Scientist: The site on this target, a DUF7344 domain-containing protein from Halogranum, centres on a helical glutamate with acidic neighbours on one side and hydrophobic ones on the other. The target sequence is MSVEDRGSTFTIATTDDDLDADIPAETASDVFANARRRAVLTCLRDRDSTMEIDELAEAVAAEEFGTSREEVPEDRFERVLVSLHHTHLPKLADASIVSITQTNGVHVTGNAAAFEVLA

The starting antibody Fv is VH: QVQLQESGPGLVKPSETLSVTCTVSGGSVEEELVKWGWIRQPPGKGLEWIGSILLSVHAYYNPSLKSRVTISVDTSKNQFSLKLSSVTAADTAVYYCARIALVDEPGDRGSYSRYIDHWGQGTLVTVSS VL: DIQMTQSPSTLSASVGDSVTITCRASQSIKYKLAWYQQKPGKAPKLLIYKASTLQSGVPSRFSGSGSGTEFTLTISSLQPDDFATYYCQQGSIRSLTFGQGTKLEIK

Folding the sequences together gives this model.
């Protein structure tokens, strides 16, 4: 894997051999205790690891309610978007589990090591 | 006290782009449970919602206008803006910016109620040759 | 979208009268309705939200009622300051939809 730098979106990725060493087990256990934070990583894994924040919120809402994205109620989507913006993405970013870039919109990129911690 | 103030050119030529900016003071354009919106009122007529933006990231547009409308946020200036392309005389109106509260009602299982608790003073934009 | 039909379009009344303005939604919006007052040359002002909750600073002679598809704004003991245009607005979905307005005129 390579490190991508500069431009509108950055993805920090390491080889699979390095990924477990980059996320301490205690940190992963605390962050992933919350079901919504786990759903974020599930959705990012399924979409090649980078999504716009509102697309991510729609996918997470669909995952949580077991529906297609087209069938997610608007109020449910808005609640998820607010919580991702205010609470969950900051926590995931502080733990280096995701990265957030704000060039040409708000993009969220998952750390490959975090995908392997998911059940 | 939240206050909203519209600014922009009062005269726009047909086929060009109408642009209005709202400056927010006493609050943040990134405030949770708030959408920032645009409402217009043609002279002597009623109120029409143009669009809204949530958390500077997700915009909603009136379907009748959606092909011509863009709402954007400048968080560094605490402003949000409206652009309406390809204008005609029918787009002559007073343009209001608005703070749209999202009220969470627990007995309604996460269904929001949406109402405008603050309005700008309005700015007339005339589309004329 | 949800259409809002407001009646009457124009209402004439005298100081001291009580008046009622009706708003009808094309589908149930439960109690997610707001009322606004607009005076000439001014921005609208919020009067009532959630169908019946009075905004702070609004006189108690204003009251709202209804749920589902039918709503009323009642103004008792009209004052000169109450002659204005009134709008209802549904807040049940992402689109904000207004009634066409009711102009309350002095007789």
């Amino acid at each position: 894997m390579s490190v991508e730098d500069r431009g509108s979106t950055f993805t920090i990725a390491t080889t699979d051999d390095d990924l477990d060493a980059d996320i301490p087990a205690e940190t992963a256990s605390d962050v992933f205790a919350n079901a919504r934070r786990r759903a974020v990583l599930t959705c990012l894994r399924d979409r090649d690891s980078t999504m716009e924040i509102d697309e991510l919120a729609e996918a997470v809402a669909a995952e949580e309610f077991g529906t297609s994205r087209e069938e997610v109620p608007e109020d449910r989507f808005e609640r998820v978007l607010v919580s991702l913006h205010h609470t969950h993405l900051p926590k995931l970013a502080d733990a280096s589990i995701v990265s957030i870039t704000q060039t040409n919109g708000v993009h969220v990129t998952g750390n490959a090591a975090a995908f392997e911690v998911l059940a | 006290q939240v206050q909203l103030q519209e600014s922009g050119p009062g005269l726009v030529k047909p086929s060009e782009t109408l642009s209005v900016t709202c400056t927010v003071s006493g609050g943040s354009v990134e405030e949770e449970l708030v959408k920032w919106g645009w409402i217009r009122q043609p002279p002597g007529k009623g109120l029409e919602w143009i669009g809204s933006i949530l958390l500077s990231v997700h915009a909603y547009y009136n379907p009748s206008l959606k092909s011509r409308v863009t709402i954007s946020v400048d968080t560094s200036k605490n402003q949000f803006s409206l652009k309406l392309s390809s204008v005609t005389a029918a787009d002559t109106a007073v343009y209001y910016c608005a703070r749209i509260a999202l009220v969470d009602e627990p007995g309604d299982r996460g269904s929001y109620s949406r109402y405008i608790d603050h309005w700008g003073q309005g700015t007339l934009v005339t589309v004329s040759s | 979208d949800i259409q809002m039909t407001q009646s009457p379009s124009t209402l004439s009344a005298s100081v001291g009268d009580s008046v009622t303005i009706t708003c009808r939604a094309s589908q149930s919006i439960k109690y997610k309705l707001a009322w606004y007052q607009q005076k000439p040359g001014k921005a609208p002002k919020l009067l009532i939200y959630k169908a019946s909750t009075l905004q702070s600073g609004v006189p108690s002679r204003f009251s709202g009622s209804g749920s589902g598809t039918e709503f009323t704004l009642t103004i008792s003991s009209l004052q000169p300051d109450d002659f204005a245009t009134y709008y209802c607005q549904q807040g049940s979905i992402r689109s904000l939809t207004f009634g066409q307005g009711t102009k309350l005129e002095i007789k």

Colleague: That glutamate is target Glu78, numbering each chain sequentially. All the structures and binding effects here are predictions, not measurements.

Scientist: What happens with heavy Glu30→Tyr + Lys35→His + Ser111→Asp?

Colleague: Glu30 grazes target His85, Lys35 forms a salt bridge with target Glu78, and Ser111 hydrogen-bonds to target Asp75. Predicted affinity falls sharply, and no reliable pose emerges. Removing a positive charge and adding a negative one probably suits this acidic patch poorly.

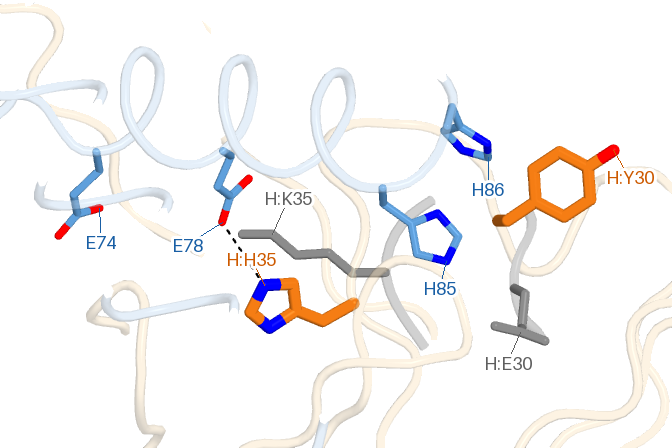
Heavy Glu30→Tyr and Lys35→His near target Glu74, Glu78, His85 and His86, with old side chains gray, new ones orange and target residues blue. Dashes in these pictures mark polar contacts in a single prediction; the text follows the consensus of the predictions, so the two can differ.

Scientist: And heavy Tyr60→Trp + Leu102→Arg + Gly110→Ser?

Colleague: Tyr60 lies against target Glu74 and hydrogen-bonds to Glu78. Leu102 brushes target Glu78, and Gly110 brushes Asp75 and Arg79. The candidate is predicted to be neutral, so the parent stays. The pose shifts: Trp60 meets target Leu81, Ser110 makes backbone hydrogen bonds with target Glu74 and Asp75, and Arg102 pairs with target Glu78 while heavy Lys35 lets go. Gains and losses seem to cancel.

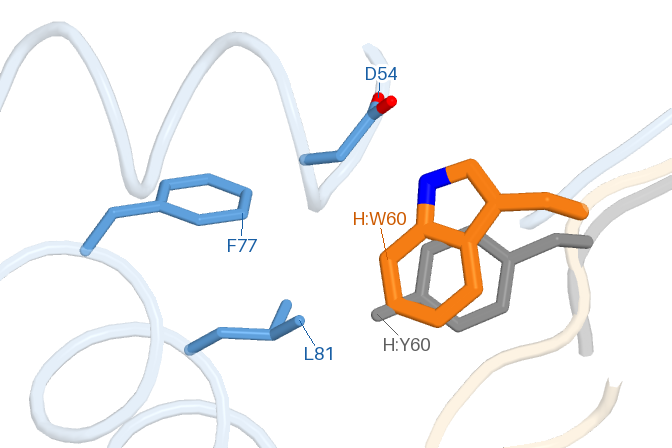
Heavy Tyr60→Trp near target Asp54, Phe77 and Leu81, with the old binder overlaid on the new pose.

Scientist: What about heavy Lys35→His + Asp104→Trp + Tyr112→Trp?

Colleague: Lys35 pairs with target Glu78, and Asp104 with target Arg79. Tyr112 rests on target Asp75, Glu78 and Arg79, its backbone hydrogen-bonding to Asp75. The modelled interaction gets much weaker, with no dependable pose. Giving up charge pairs while adding bulky rings is a plausible cause.

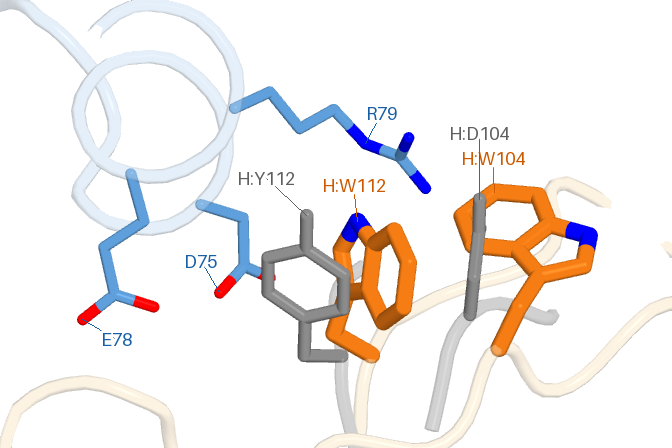
Heavy Tyr112→Trp and Asp104→Trp, overlaid on the parent's pose, near target Asp75, Glu78 and Arg79.

Scientist: How does heavy Leu55→Ile + Val57→Ala + Arg109→Lys fare?

Colleague: Leu55 covers target Leu81, Val82 and His85, Val57 touches target Ile53, Leu81 and Val106, and Arg109 has no steady partner. This is computed to be strongly unfavorable, and the pose is uncertain. Even conservative changes in branching and size may spoil the hydrophobic fit.

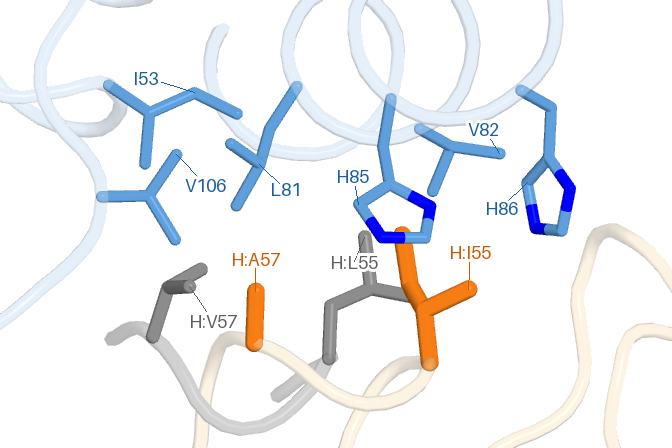
Heavy Leu55→Ile and Val57→Ala near target Ile53, Leu81, Val82 and His85.

Scientist: Take heavy Glu32→Leu + Ser111→His.

Colleague: Glu32 sits against target Val82 and His86, and Ser111 hydrogen-bonds to target Asp75. The candidate is predicted to bind far more weakly. Without a trustworthy pose, the contacts cannot say why.

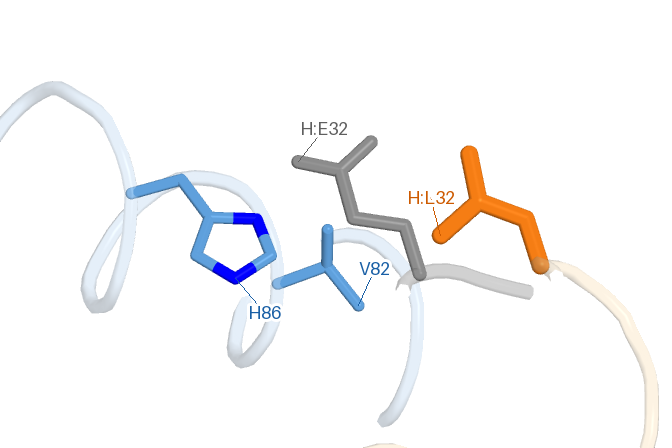
Heavy Glu32→Leu beside target Val82 and His86.

Scientist: What of heavy Glu30→Ile + Leu102→Met + Tyr112→Phe?

Colleague: Glu30 only skims target His85, and Leu102 target Glu78, while Tyr112 spans target Asp75, Glu78 and Arg79. Predicted affinity rises, and this becomes the parent. Met102 now packs against target Glu78. Phe112 leaves that residue but keeps its other contacts, backbone hydrogen bond included, and Ile30 has no steady partner. Flexible methionine may fill the space better, though the credit cannot be divided.

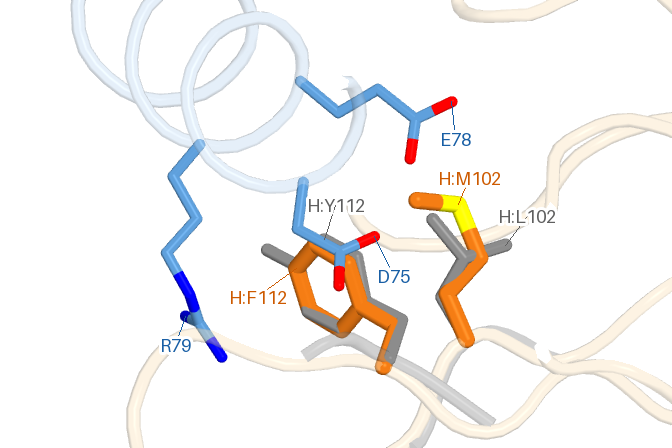
Heavy Tyr112→Phe and Leu102→Met beside target Asp75, Glu78 and Arg79.

Scientist: And heavy Glu32→Thr + His58→Asn?

Colleague: Glu32 contacts target Val82 and His86. His58 hydrogen-bonds to target Asp54 and leans on Phe77. The pair is predicted to be highly deleterious, leaving no credible pose. Asparagine may be too short to reach target Phe77, but that is a guess.

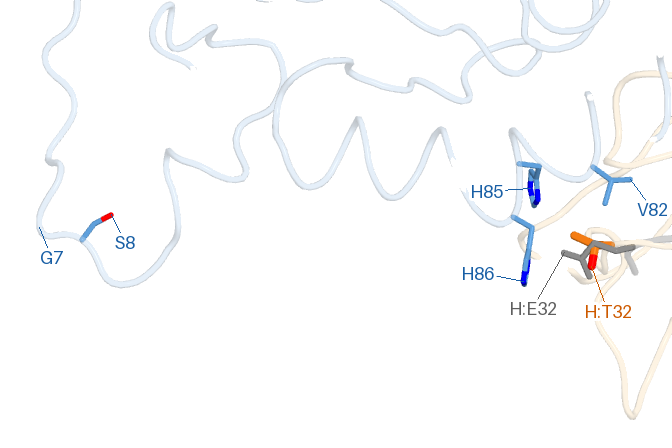
Heavy Glu32→Thr near target Val82, His85 and His86.

Scientist: What does heavy Ser111→Lys + light Ser95→Pro do?

Colleague: Heavy Ser111 has its hydrogen bond to target Asp75, and light Ser95 makes no lasting contact. The modelled interaction gets stronger, so both substitutions carry forward. Lys111 rests against target Asp75 without a salt bridge, Pro95 stays clear of the target, and heavy Arg114 gains a salt bridge to target Glu74. Extra positive charge may suit the acidic surface, or proline may steady its loop.

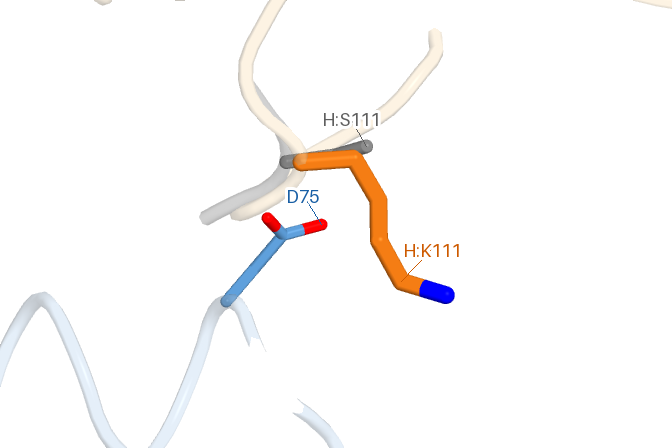
Heavy Ser111→Lys beside target Asp75.

Scientist: How about heavy Glu32→Ala + Leu33→Tyr + His58→Lys?

Colleague: Glu32 touches target Val82 and His86, Leu33 touches target Val82, and His58 engages target Asp54 and Phe77. The combination is computed to be favorable and becomes the parent. Ala32 keeps target His86, Tyr33 reaches target Arg79 as well as Val82, and Lys58 keeps target Phe77 but loses Asp54. The ring's wider coverage and a more positive overall charge could both help.

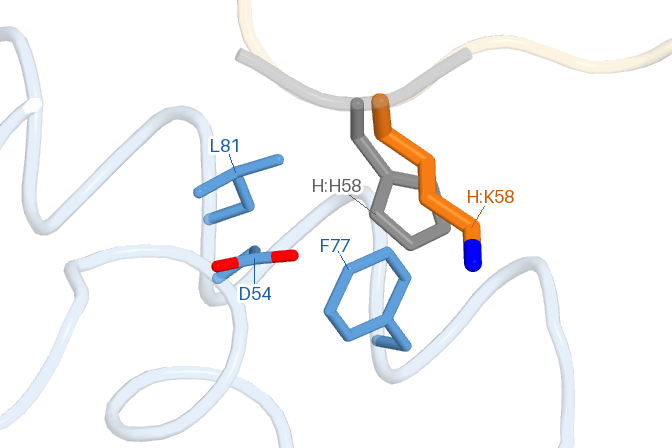
Heavy His58→Lys near target Asp54, Phe77 and Leu81.

Scientist: Consider heavy Leu55→Tyr + light Arg94→Phe.

Colleague: Heavy Leu55 lies over target Leu81, Val82 and His85, and light Arg94 forms a salt bridge with target Glu74. Predicted affinity falls steeply. Tyr55 gains a hydrogen bond to target His86 but leaves Leu81, and Phe94 finds no steady partner. Heavy Lys35 and Arg114, both paired with target Glu74 in the parent, lose it too. A new hydrogen bond apparently cannot repay those losses.

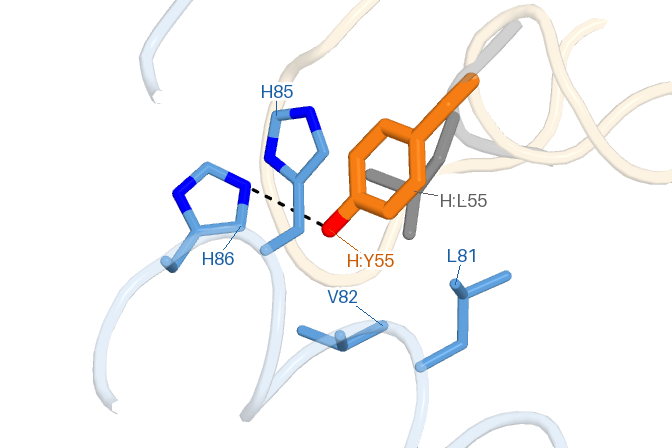
Heavy Leu55→Tyr among target Leu81, Val82, His85 and His86.

Scientist: And heavy Ile30→Ser + Val57→Tyr + Lys111→His?

Colleague: In this parent, Ile30 packs against target His85, with a backbone hydrogen bond to His86. Val57 touches target Ile53, and Lys111 only brushes target Asp75 and Arg79. The candidate is predicted to bind more weakly. Tyr57 adds target Leu81, Val106 and a hydrogen bond to His85, and His111 remains peripheral. However, Ser30 keeps only the backbone bond, and heavy Ala32 loses target His86. The lost packing and charge may outweigh the additions.

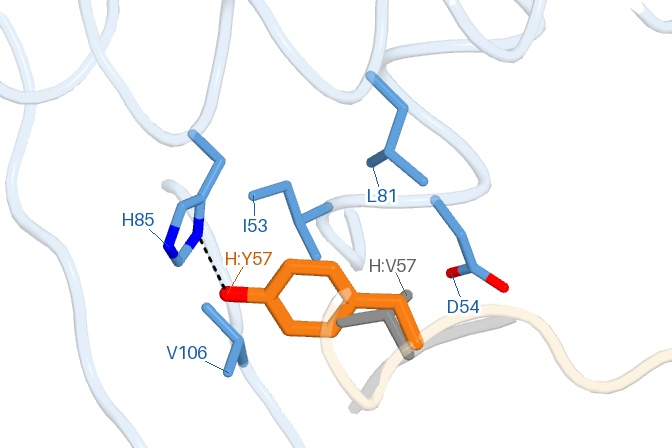
Heavy Val57→Tyr near target Ile53, Leu81, His85 and Val106.

Scientist: What about heavy Lys35→Ile + Tyr60→Gln + light Arg94→Asn?

Colleague: Heavy Lys35 bridges target Glu74 and Glu78, heavy Tyr60 contacts both, and light Arg94 pairs with target Glu74. The set is computed to be very unfavorable. Ile35 and Asn94 lose contact, Gln60 hydrogen-bonds only to target Glu74, and heavy Arg114 releases that glutamate. Neutral side chains seem poor replacements in this charge network.

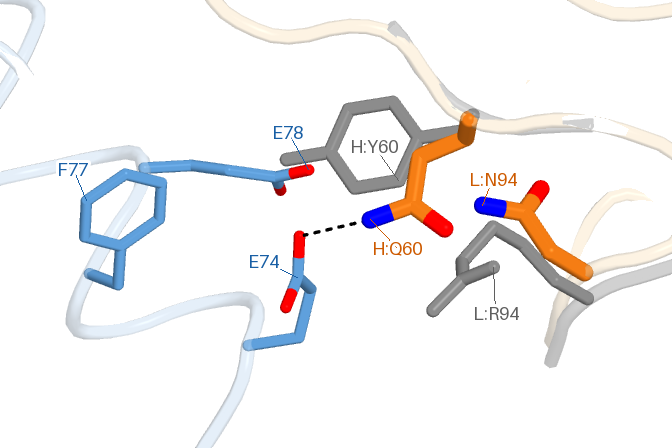
Heavy Tyr60→Gln and light Arg94→Asn near target Glu74, Phe77 and Glu78.

Scientist: How does heavy Leu54→Trp + Leu55→Ala + Tyr60→Ala turn out?

Colleague: Leu54 sits on target Glu78 and Leu81, Leu55 on target Leu81, Val82 and His85, and Tyr60 on target Glu74 and Glu78. The modelled interaction gets far weaker, and no pose is convincing. Tryptophan may crowd the helix while the alanines leave gaps.

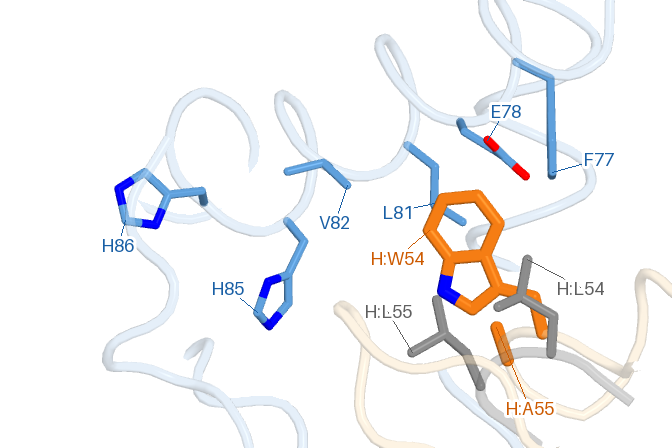
Heavy Leu54→Trp and Leu55→Ala near target Glu78, Leu81, Val82 and His85.

Scientist: And heavy Leu54→Lys + Lys111→Arg + Arg114→His?

Colleague: Leu54 touches target Glu78 and Leu81, Lys111 is peripheral, and Arg114 forms salt bridges with target Glu74, Asp75 and Glu78. This is predicted to be severely deleterious, with no reliable pose. Histidine, shorter and mostly uncharged, probably cannot stand in for arginine, and lysine may sit badly against target Leu81.

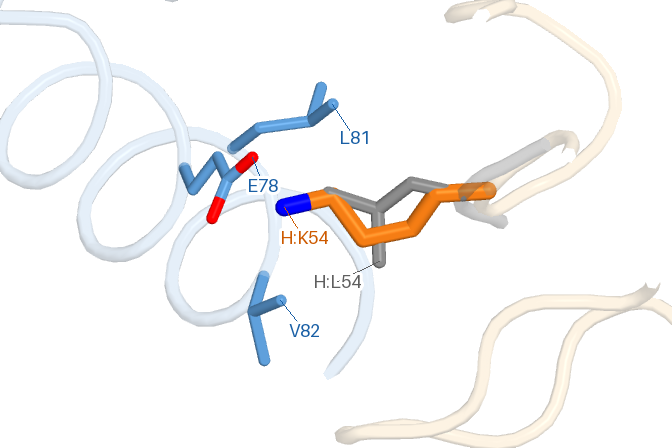
Heavy Leu54→Lys near target Glu78, Leu81 and Val82.

Scientist: What happens with heavy Ile30→Val + Phe112→Asp + light Arg94→Tyr?

Colleague: Heavy Ile30 contacts target His85 and His86, heavy Phe112 rests on target Asp75 and Arg79, and light Arg94 pairs with target Glu74. Predicted affinity falls a long way. Asp112 gains a salt bridge to target Arg79 but sits close to Asp75 and Glu78, which probably repel it. Val30 loses target His85, and Tyr94 merely skims target Glu78. Heavy Lys35 and Arg114 again lose target Glu74.

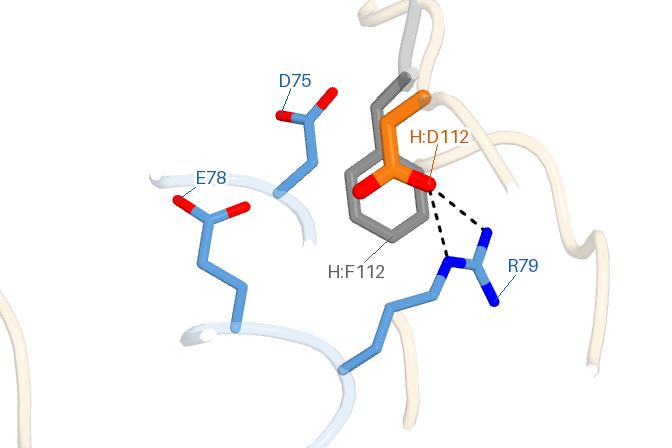
Heavy Phe112→Asp among target Asp75, Glu78 and Arg79.

Scientist: Which design is best overall?

Colleague: The one carrying heavy Glu30→Ile + Glu32→Ala + Leu33→Tyr + His58→Lys + Leu102→Met + Ser111→Lys + Tyr112→Phe + light Ser95→Pro. It is predicted to bind far more tightly than the start, with a confidently modelled interface. Its sequence is VH: QVQLQESGPGLVKPSETLSVTCTVSGGSVIEAYVKWGWIRQPPGKGLEWIGSILLSVKAYYNPSLKSRVTISVDTSKNQFSLKLSSVTAADTAVYYCARIAMVDEPGDRGKFSRYIDHWGQGTLVTVSS VL: DIQMTQSPSTLSASVGDSVTITCRASQSIKYKLAWYQQKPGKAPKLLIYKASTLQSGVPSRFSGSGSGTEFTLTISSLQPDDFATYYCQQGSIRPLTFGQGTKLEIK

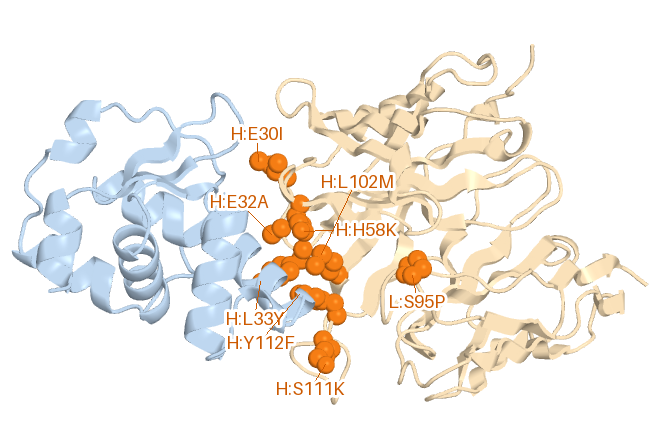
The final complex, target pale blue and binder pale orange, with side chains that differ from the start as orange spheres.

Scientist: So what does this target want from a binder?

Colleague: The predictions favor long, positive side chains around target Glu74, Asp75 and Glu78, supplied by heavy Lys35, heavy Arg114 and light Arg94. Heavy Tyr60 adds a hydrogen bond there and heavy Met102 adds packing. Target Arg79 takes a salt bridge from heavy Asp104 and aromatic cover from heavy Tyr33 and Phe112.

Around target Ile53, Leu81, Val82 and His85, they favor aliphatic residues: heavy Leu54, Leu55, Val57 and Ile30. Small heavy Ala32 fits beside target His86, and heavy Lys58 lies against target Phe77.

They argue against stripping positive charge from the acidic patch, putting acids at heavy 111 or 112, and reshaping the heavy-chain leucine pair, even when new contacts appear. Because the substitutions always come in groups, each of these preferences is an inference.